User: What surface does this minibinder cover on its target, the archaeal DNA-directed RNA polymerase subunit Rpo5?

Target: MAKRKRKNIVDVKNHVLIPKHKKLSEKDKKELFEKYNITLKELPKIPLDDPALADIDAKEGDVIKITRESLTTGKSIFYRGVISG

Starting binder, 90 residues: SPEEEMDRQFERKVEVLKELLKKYGIDSEFAAMQGEGIILSYLTAKFYGPGAPGVMSEEQIEATLQSMAKITGAPVDTFREIMRRVMAAQ

Structure prediction before any mutation:
Amino acid sequence: MAKRKRKNIVDVKNHVLIPKHKKLSEKDKKELFEKYNITLKELPKIPLDDPALADIDAKEGDVIKITRESLTTGKSIFYRGVISG
Amino acid sequence: SPEEEMDRQFERKVEVLKELLKKYGIDSEFAAMQGEGIILSYLTAKFYGPGAPGVMSEEQIEATLQSMAKITGAPVDTFREIMRRVMAAQ
Repeated sequence: MAKRKRKNIVDVKNHVLIPKHKKLSEKDKKELFEKYNITLKELPKIPLDDPALADIDAKEGDVIKITRESLTTGKSIFYRGVISG
Repeated sequence: SPEEEMDRQFERKVEVLKELLKKYGIDSEFAAMQGEGIILSYLTAKFYGPGAPGVMSEEQIEATLQSMAKITGAPVDTFREIMRRVMAAQ
């Protein structure tokens, strides 16, 4: 019974068509800013109501790490700052 | 499959992005990362529609190009040209 889920939609959180979105801890956010010598201003924004954030308890000012796993090679990592609208 | 074709196009466009950044003398992990984000947004919109989760608006893409320019010290038009050529690849 547990294996009856359809592979291409079995786990919405791990759906291959939607890259993984994760909120950074405040520690990781500070480390990111320090690593690239940036502030929140330099990050592209993602609206709080974006469907990609539906399962994330995000708020304005949070930083979201977006990870896409390649079927053939490695990962691509991208960061966006949450904006209220 | 759409997934395999999207992944193939993503990998090729990332490869072209990295080649062009190198050609223009831009040695910035931040710029490469942000360019990959624009590629992902473009392909997501292409394969699953402009309303798909995480797709960047035109305004957000432009702001990203401005940020890449600010951090690297390169002109924003350089990044506009790089991304134009990346998107045209293939």

Expert: It covers a patch of strands with hydrophobic side chains and two arginines, along with the neighbouring loops and helices. Three binder helices and a loop make the contacts. All structures and binding effects described here come from a prediction model, not from laboratory measurement.

User: What does changing the binder's methionine 56 to aspartate do?

Expert: Predicted affinity falls. This loop methionine rests against target Phe78, whereas aspartate forms a salt bridge with target Arg80. Nearby, binder Pro53 loses target Ala52, and binder Gly54 loses its hydrogen bond to target Asp50. The charge pair apparently cannot repay the disturbed loop contacts.

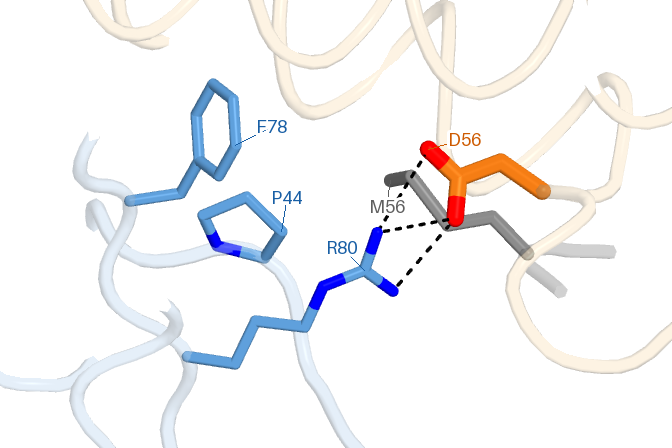
Methionine 56 to aspartate, with the old side chain gray, the new one orange, and target Pro44, Phe78 and Arg80 blue. In every panel, a dashed line is a polar contact in that particular model; the text counts only contacts that most of the models share.

User: And aspartate 7 to asparagine with methionine 56 to arginine?

Expert: This mutant ranks about level with the start. In helix 1, Asn7 keeps only a hydrogen bond to target Arg68, giving up the salt bridge and contacts with target Ser70, Leu71 and Thr72. Binder Arg56 lies against target Pro44, near the like charge of Arg80. The contacts do not explain why this costs so little.

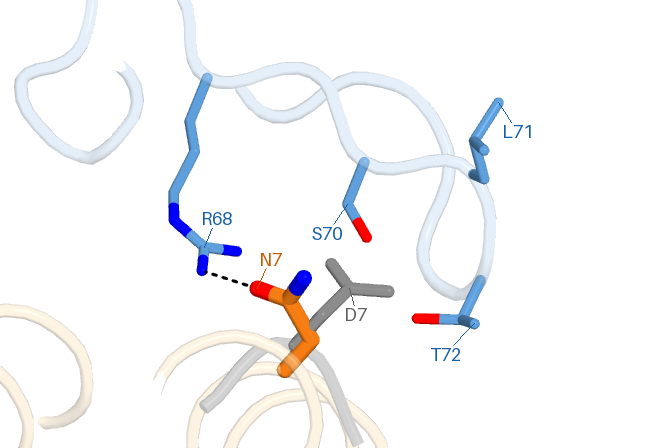
Aspartate 7 to asparagine, beside target Arg68, Ser70, Leu71 and Thr72.

User: What about glutamate 11 to arginine plus threonine 64 to lysine?

Expert: Predicted affinity falls sharply. Binder Glu11 hydrogen-bonds to target Ser70 and Thr73, while Thr64, in helix 3, grazes target Pro44. The model cannot place the mutant reliably, so its contacts are unknown and neither replacement can be singled out.

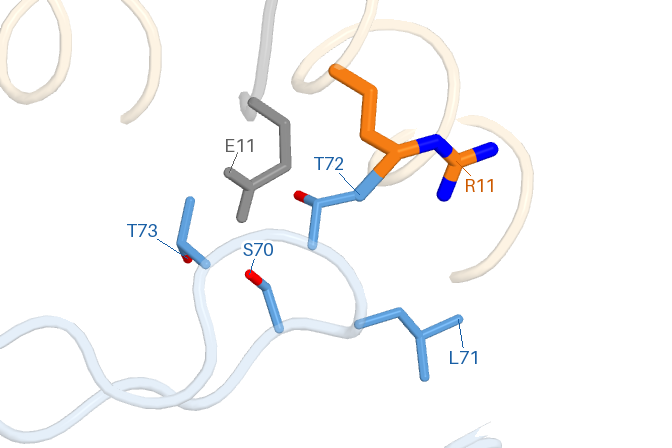
Glutamate 11 to arginine, with target Ser70 through Thr73.

User: How do glutamate 3 to arginine and lysine 70 to arginine fare?

Expert: The ranking hardly moves. In helix 1, Glu3 touches target Val16 and Leu17; Arg3 hydrogen-bonds to the target backbone at Val16 and Glu69 but approaches positively charged Arg68. In helix 3, Arg70 preserves lysine's salt bridge with target Glu42, suggesting that either positive side chain serves.

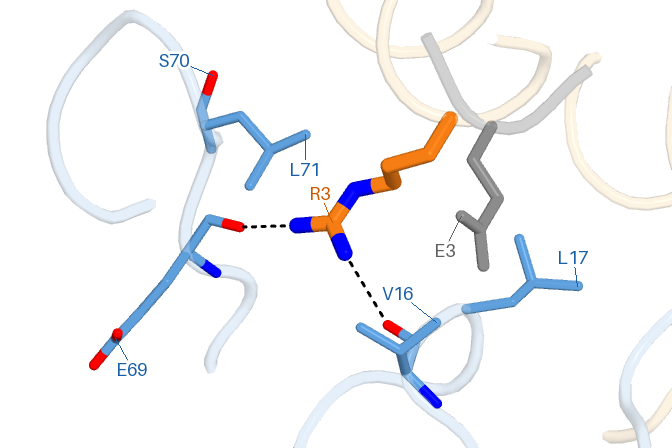
Glutamate 3 to arginine, near target Val16, Leu17 and Glu69.

User: What happens with methionine 33 to tyrosine and glutamine 34 to tryptophan?

Expert: This is expected to be a much weaker binder. In helix 2, Met33 nestles among target Tyr36, Ile77, Phe78 and Tyr79, of which tyrosine retains only Ile77. Binder Trp34 adds target Leu43 and Tyr79 to glutamine's partners, but binder Asp7 and Phe30 lose contacts. Two rigid rings may fit poorly where flexible chains sit.

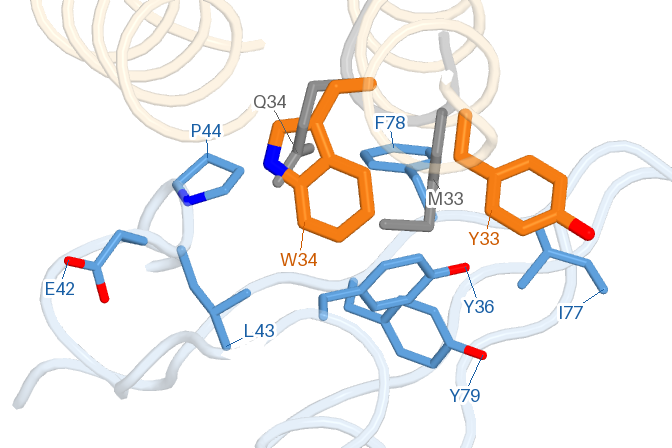
Methionine 33 to tyrosine and glutamine 34 to tryptophan, among target Tyr36, Pro44, Ile77, Phe78 and Tyr79.

User: And glutamate 3 to alanine alone?

Expert: Predicted affinity is essentially unchanged, so the start remains the best design so far. Alanine only brushes target Leu17 and Leu71, with some contacts shifting elsewhere. Glutamate's packing against target Val16 and Leu17 appears dispensable.

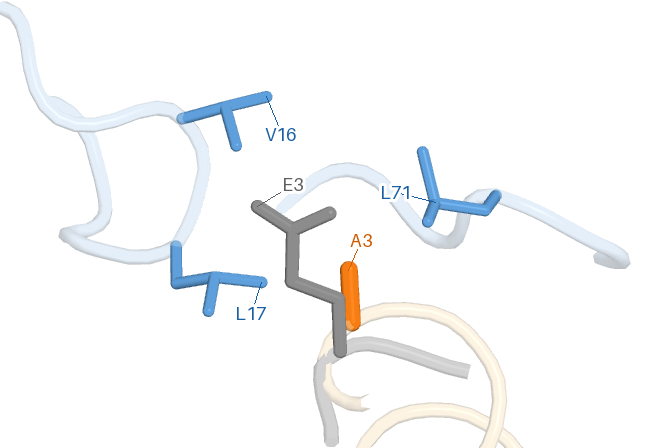
Glutamate 3 to alanine, beside target Val16, Leu17 and Leu71.

User: What of glutamate 36 to isoleucine with leucine 40 to asparagine?

Expert: Predicted affinity rises, and both helix 2 replacements carry forward. Ile36 trades a hydrogen bond with target Ser76 for packing against Phe78. Binder Asn40 keeps leucine's contact with target Pro19, adds Phe78, and hydrogen-bonds to Arg68, which leucine merely leans on. An amide plausibly suits that arginine better, though this mutant cannot separate the two effects.

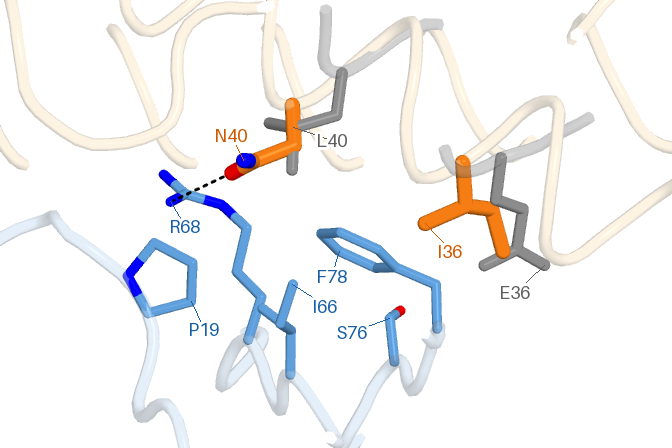
Glutamate 36 to isoleucine and leucine 40 to asparagine, with target Pro19, Arg68, Ser76 and Phe78.

User: On that design, what do glutamine 60 to glycine and isoleucine 71 to glutamate do?

Expert: The mutant is less likely to bind, by the model. In helix 3, Gln60 hydrogen-bonds to the backbone of target Lys45, and Ile71 rests on target Glu42. Neither replacement holds a lasting contact. Glycine may also loosen the helix, and glutamate may be repelled by Glu42.

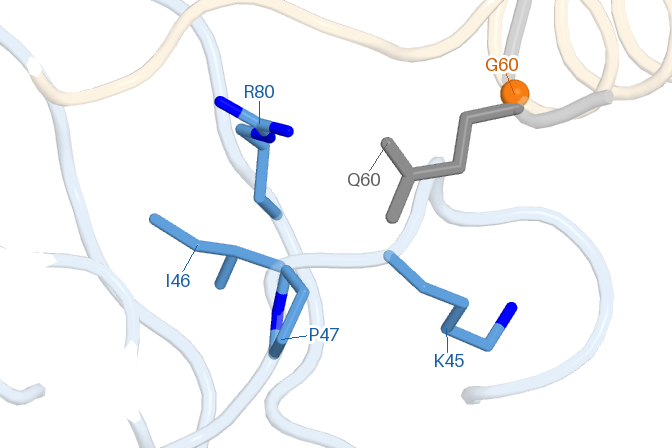
Glutamine 60 to glycine, near target Lys45, Ile46, Pro47 and Arg80.

User: How about isoleucine 36 to lysine and tyrosine 48 to isoleucine?

Expert: It ranks about even with the best design so far and is not kept. Lys36 only skims target Ser76 and Phe78, giving up isoleucine's packing. Further along helix 2, Ile48 retains tyrosine's contacts with target His15 and Leu17 and adds Ile18. The effects might cancel, or both be small.

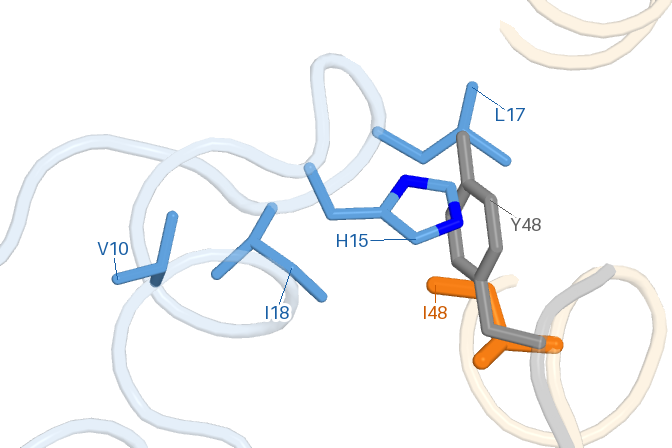
Tyrosine 48 to isoleucine, beside target His15, Leu17 and Ile18.

User: And methionine 6 to asparagine with asparagine 40 to tryptophan?

Expert: A weaker binder is expected. Position 6, in helix 1, exchanges packing against target Leu17 for a hydrogen bond to Arg68. Binder Trp40 still touches target Pro19 and Phe78 but lacks asparagine's bond to Arg68, and binder Ile36 loses Phe78. The large ring may crowd this spot.

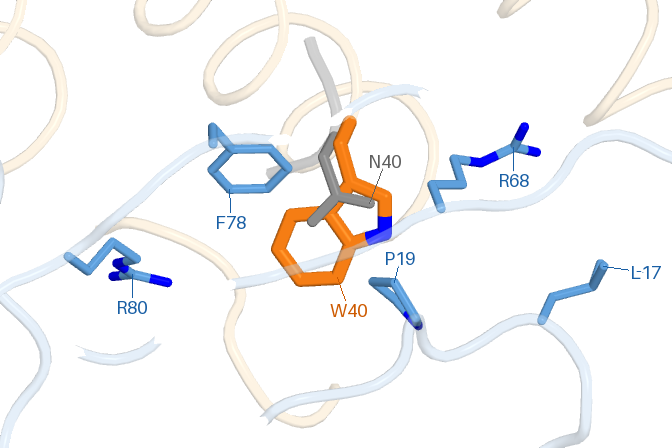
Asparagine 40 to tryptophan, with target Pro19, Arg68 and Phe78.

User: What comes of glutamate 29 to leucine plus tyrosine 48 to arginine?

Expert: The pair ranks worse. In the best design so far, Glu29 of helix 2 lies against target Tyr36 and hydrogen-bonds to it; leucine scarcely reaches it. Binder Arg48 bonds to the backbone of target Leu17 but gives up packing against His15 and Leu17. Either loss could matter.

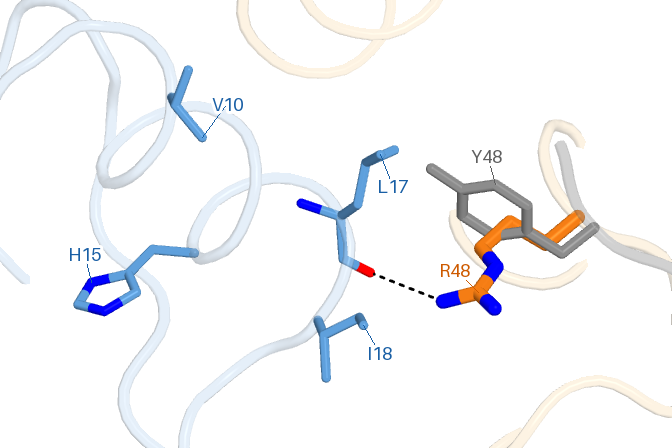
Tyrosine 48 to arginine, near target His15, Leu17 and Ile18.

User: What about proline 2 to aspartate and glycine 54 to phenylalanine?

Expert: By the model, binding becomes far less likely. Position 2 has no stable target contact either way. In the loop, Phe54 keeps glycine's backbone bonds to target Asp50 and Arg80 and reaches Pro19, His21, Ile66 and Phe78. However, binder Ile36 loses target Phe78, and binder Phe30 loses target Glu42 and Leu43. The ring may gain its contacts by disturbing how helix 2 sits.

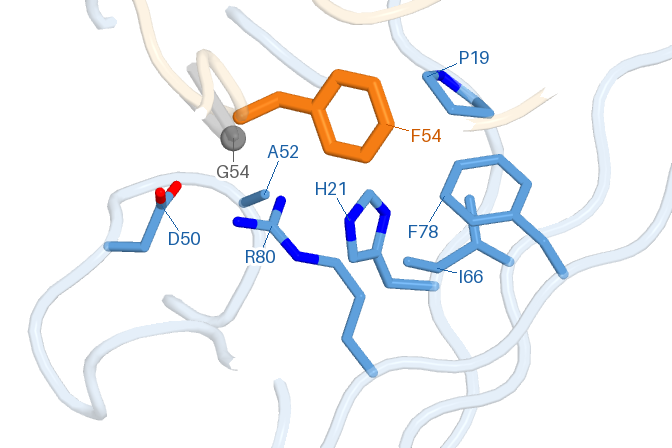
Glycine 54 to phenylalanine, among target Pro19, His21, Asp50, Phe78 and Arg80.

User: And isoleucine 36 to tryptophan with serine 67 to leucine?

Expert: This mutant ranks far worse. Trp36 leaves target Phe78 and bonds to the backbone of target Lys75. In helix 3, Leu67 touches target Glu42 and Pro44 but lacks serine's hydrogen bond to the Glu42 backbone. The binder docks differently, suggesting that the original arrangement cannot accommodate the added bulk.

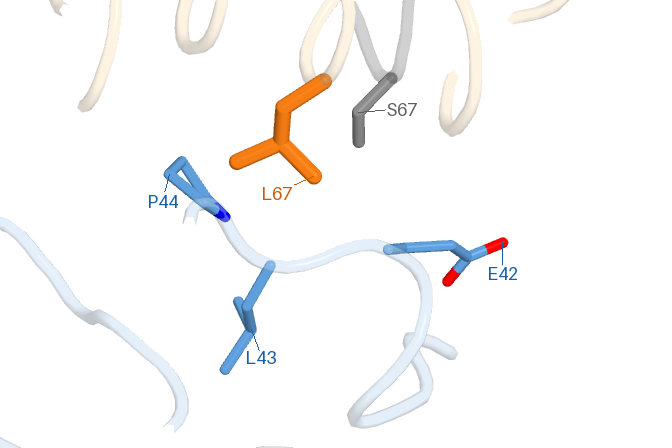
Serine 67 to leucine, beside target Glu42, Leu43 and Pro44.

User: How do proline 53 to tyrosine and glutamine 60 to alanine fare?

Expert: Predicted affinity falls steeply. Tyr53 keeps proline's contacts with target Ile18 and Pro51 but loses Ala52, while binder Ala60 drops the bond to target Lys45. These modest losses hardly explain so large a fall; perhaps proline's rigidity shapes the binder loop.

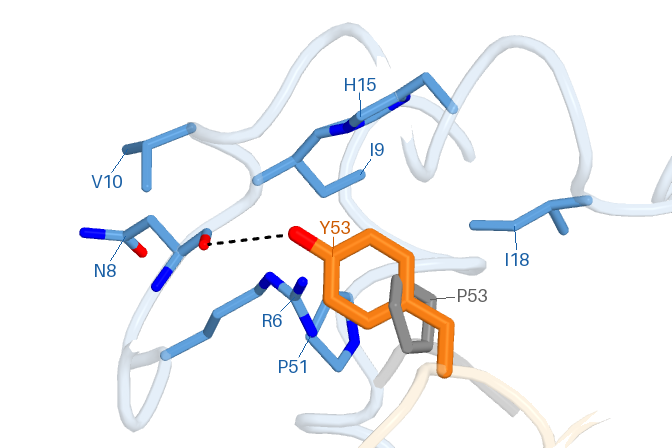
Proline 53 to tyrosine, with target His15, Ile18 and Pro51.

User: What does glycine 37 to leucine do?

Expert: It is expected to make a stronger binder, and it carries forward. Gly37, in helix 2, hardly reaches target Phe78, whereas leucine settles against target Pro44, Phe78 and Arg80. As the only replacement it earns the credit, probably for filling a gap with hydrophobic surface. The gain comes despite binder Gln34 and Gln60 losing their bonds to the target backbone.

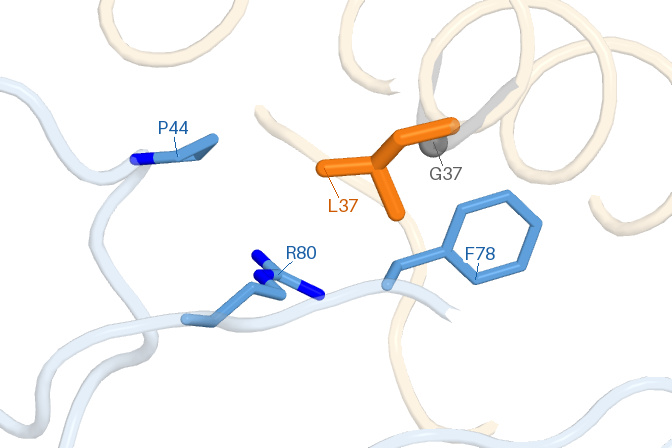
Glycine 37 to leucine, beside target Pro44, Phe78 and Arg80.

User: From there, what about phenylalanine 30 to methionine and isoleucine 36 to glutamate?

Expert: The mutant ranks better and becomes the best design so far. In helix 2, Met30 keeps target Tyr36 and Leu43 while releasing Ile38 and Glu42. The restored binder Glu36 both touches target Phe78 and hydrogen-bonds to Ser76, and binder Phe10 gains contact with those same two residues. Neither replacement is isolated, but isoleucine at 36 is evidently not required.

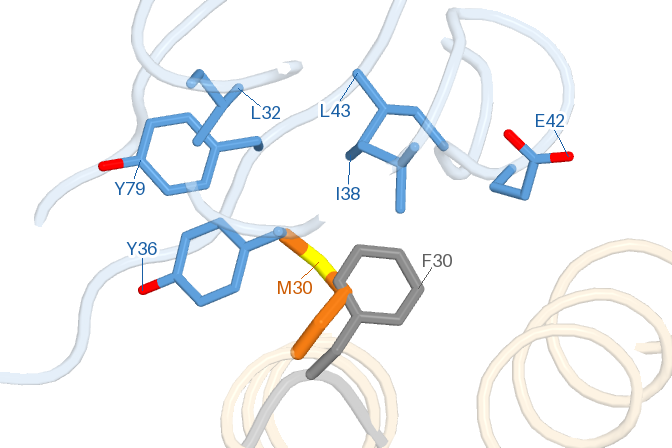
Phenylalanine 30 to methionine, among target Tyr36, Ile38, Glu42 and Leu43.

User: And aspartate 7 to tyrosine?

Expert: Predicted affinity falls. Tyrosine reaches target Val16 and Leu17 but forfeits the salt bridge to Arg68 and the bond to the Leu71 backbone. Binder helix 3 also sheds contacts. Since the earlier asparagine mutant loses those two bonds without an overall penalty, tyrosine's bulk may matter more than the missing charge.

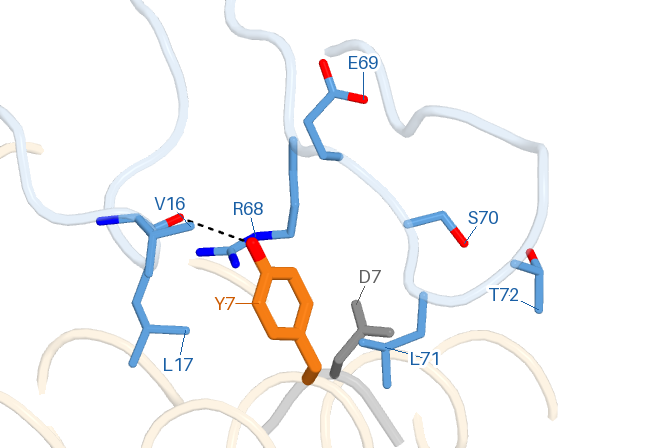
Aspartate 7 to tyrosine, near target Val16, Leu17, Arg68 and Leu71.

User: Which design is best overall?

Expert: The one combining phenylalanine 30 to methionine, glycine 37 to leucine and leucine 40 to asparagine. It ranks far better than the start, and its interface is predicted with confidence.

Final binder: SPEEEMDRQFERKVEVLKELLKKYGIDSEMAAMQGELIINSYLTAKFYGPGAPGVMSEEQIEATLQSMAKITGAPVDTFREIMRRVMAAQ

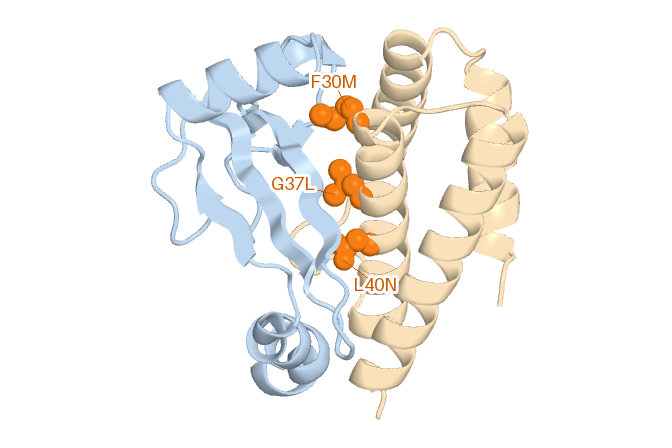
The final complex, with the target pale blue, the binder pale orange, and side chains that differ from the start as orange spheres.

User: What does this target want from a binder?

Expert: The predictions favor a helix 2 that fits closely over target Pro44 and Phe78, with the clearest evidence for an aliphatic leucine at binder position 37. Around it, they favor flexible methionines at 30 and 33 against target Tyr36, and polar side chains with partners: binder Glu29 for target Tyr36, Glu36 for target Ser76, and Asn40 for target Arg68. These surrounding preferences rest on paired replacements, so they are less certain.

Further out, the favored design keeps a compact Asp7 by target Arg68, Glu11 by target Ser70, hydrophobic packing at 48, and the binder loop with Pro53, Gly54 and Met56. Binder Ser67, a positive residue at 70 and Ile71 gather around target Glu42. Binder position 3 is tolerant.

The predictions argue against aspartate at binder position 56 and against new aromatic rings. Every mutant adding one, at 7, 33, 34, 36, 40, 53 or 54, ranks worse, even when the ring touches more of the target.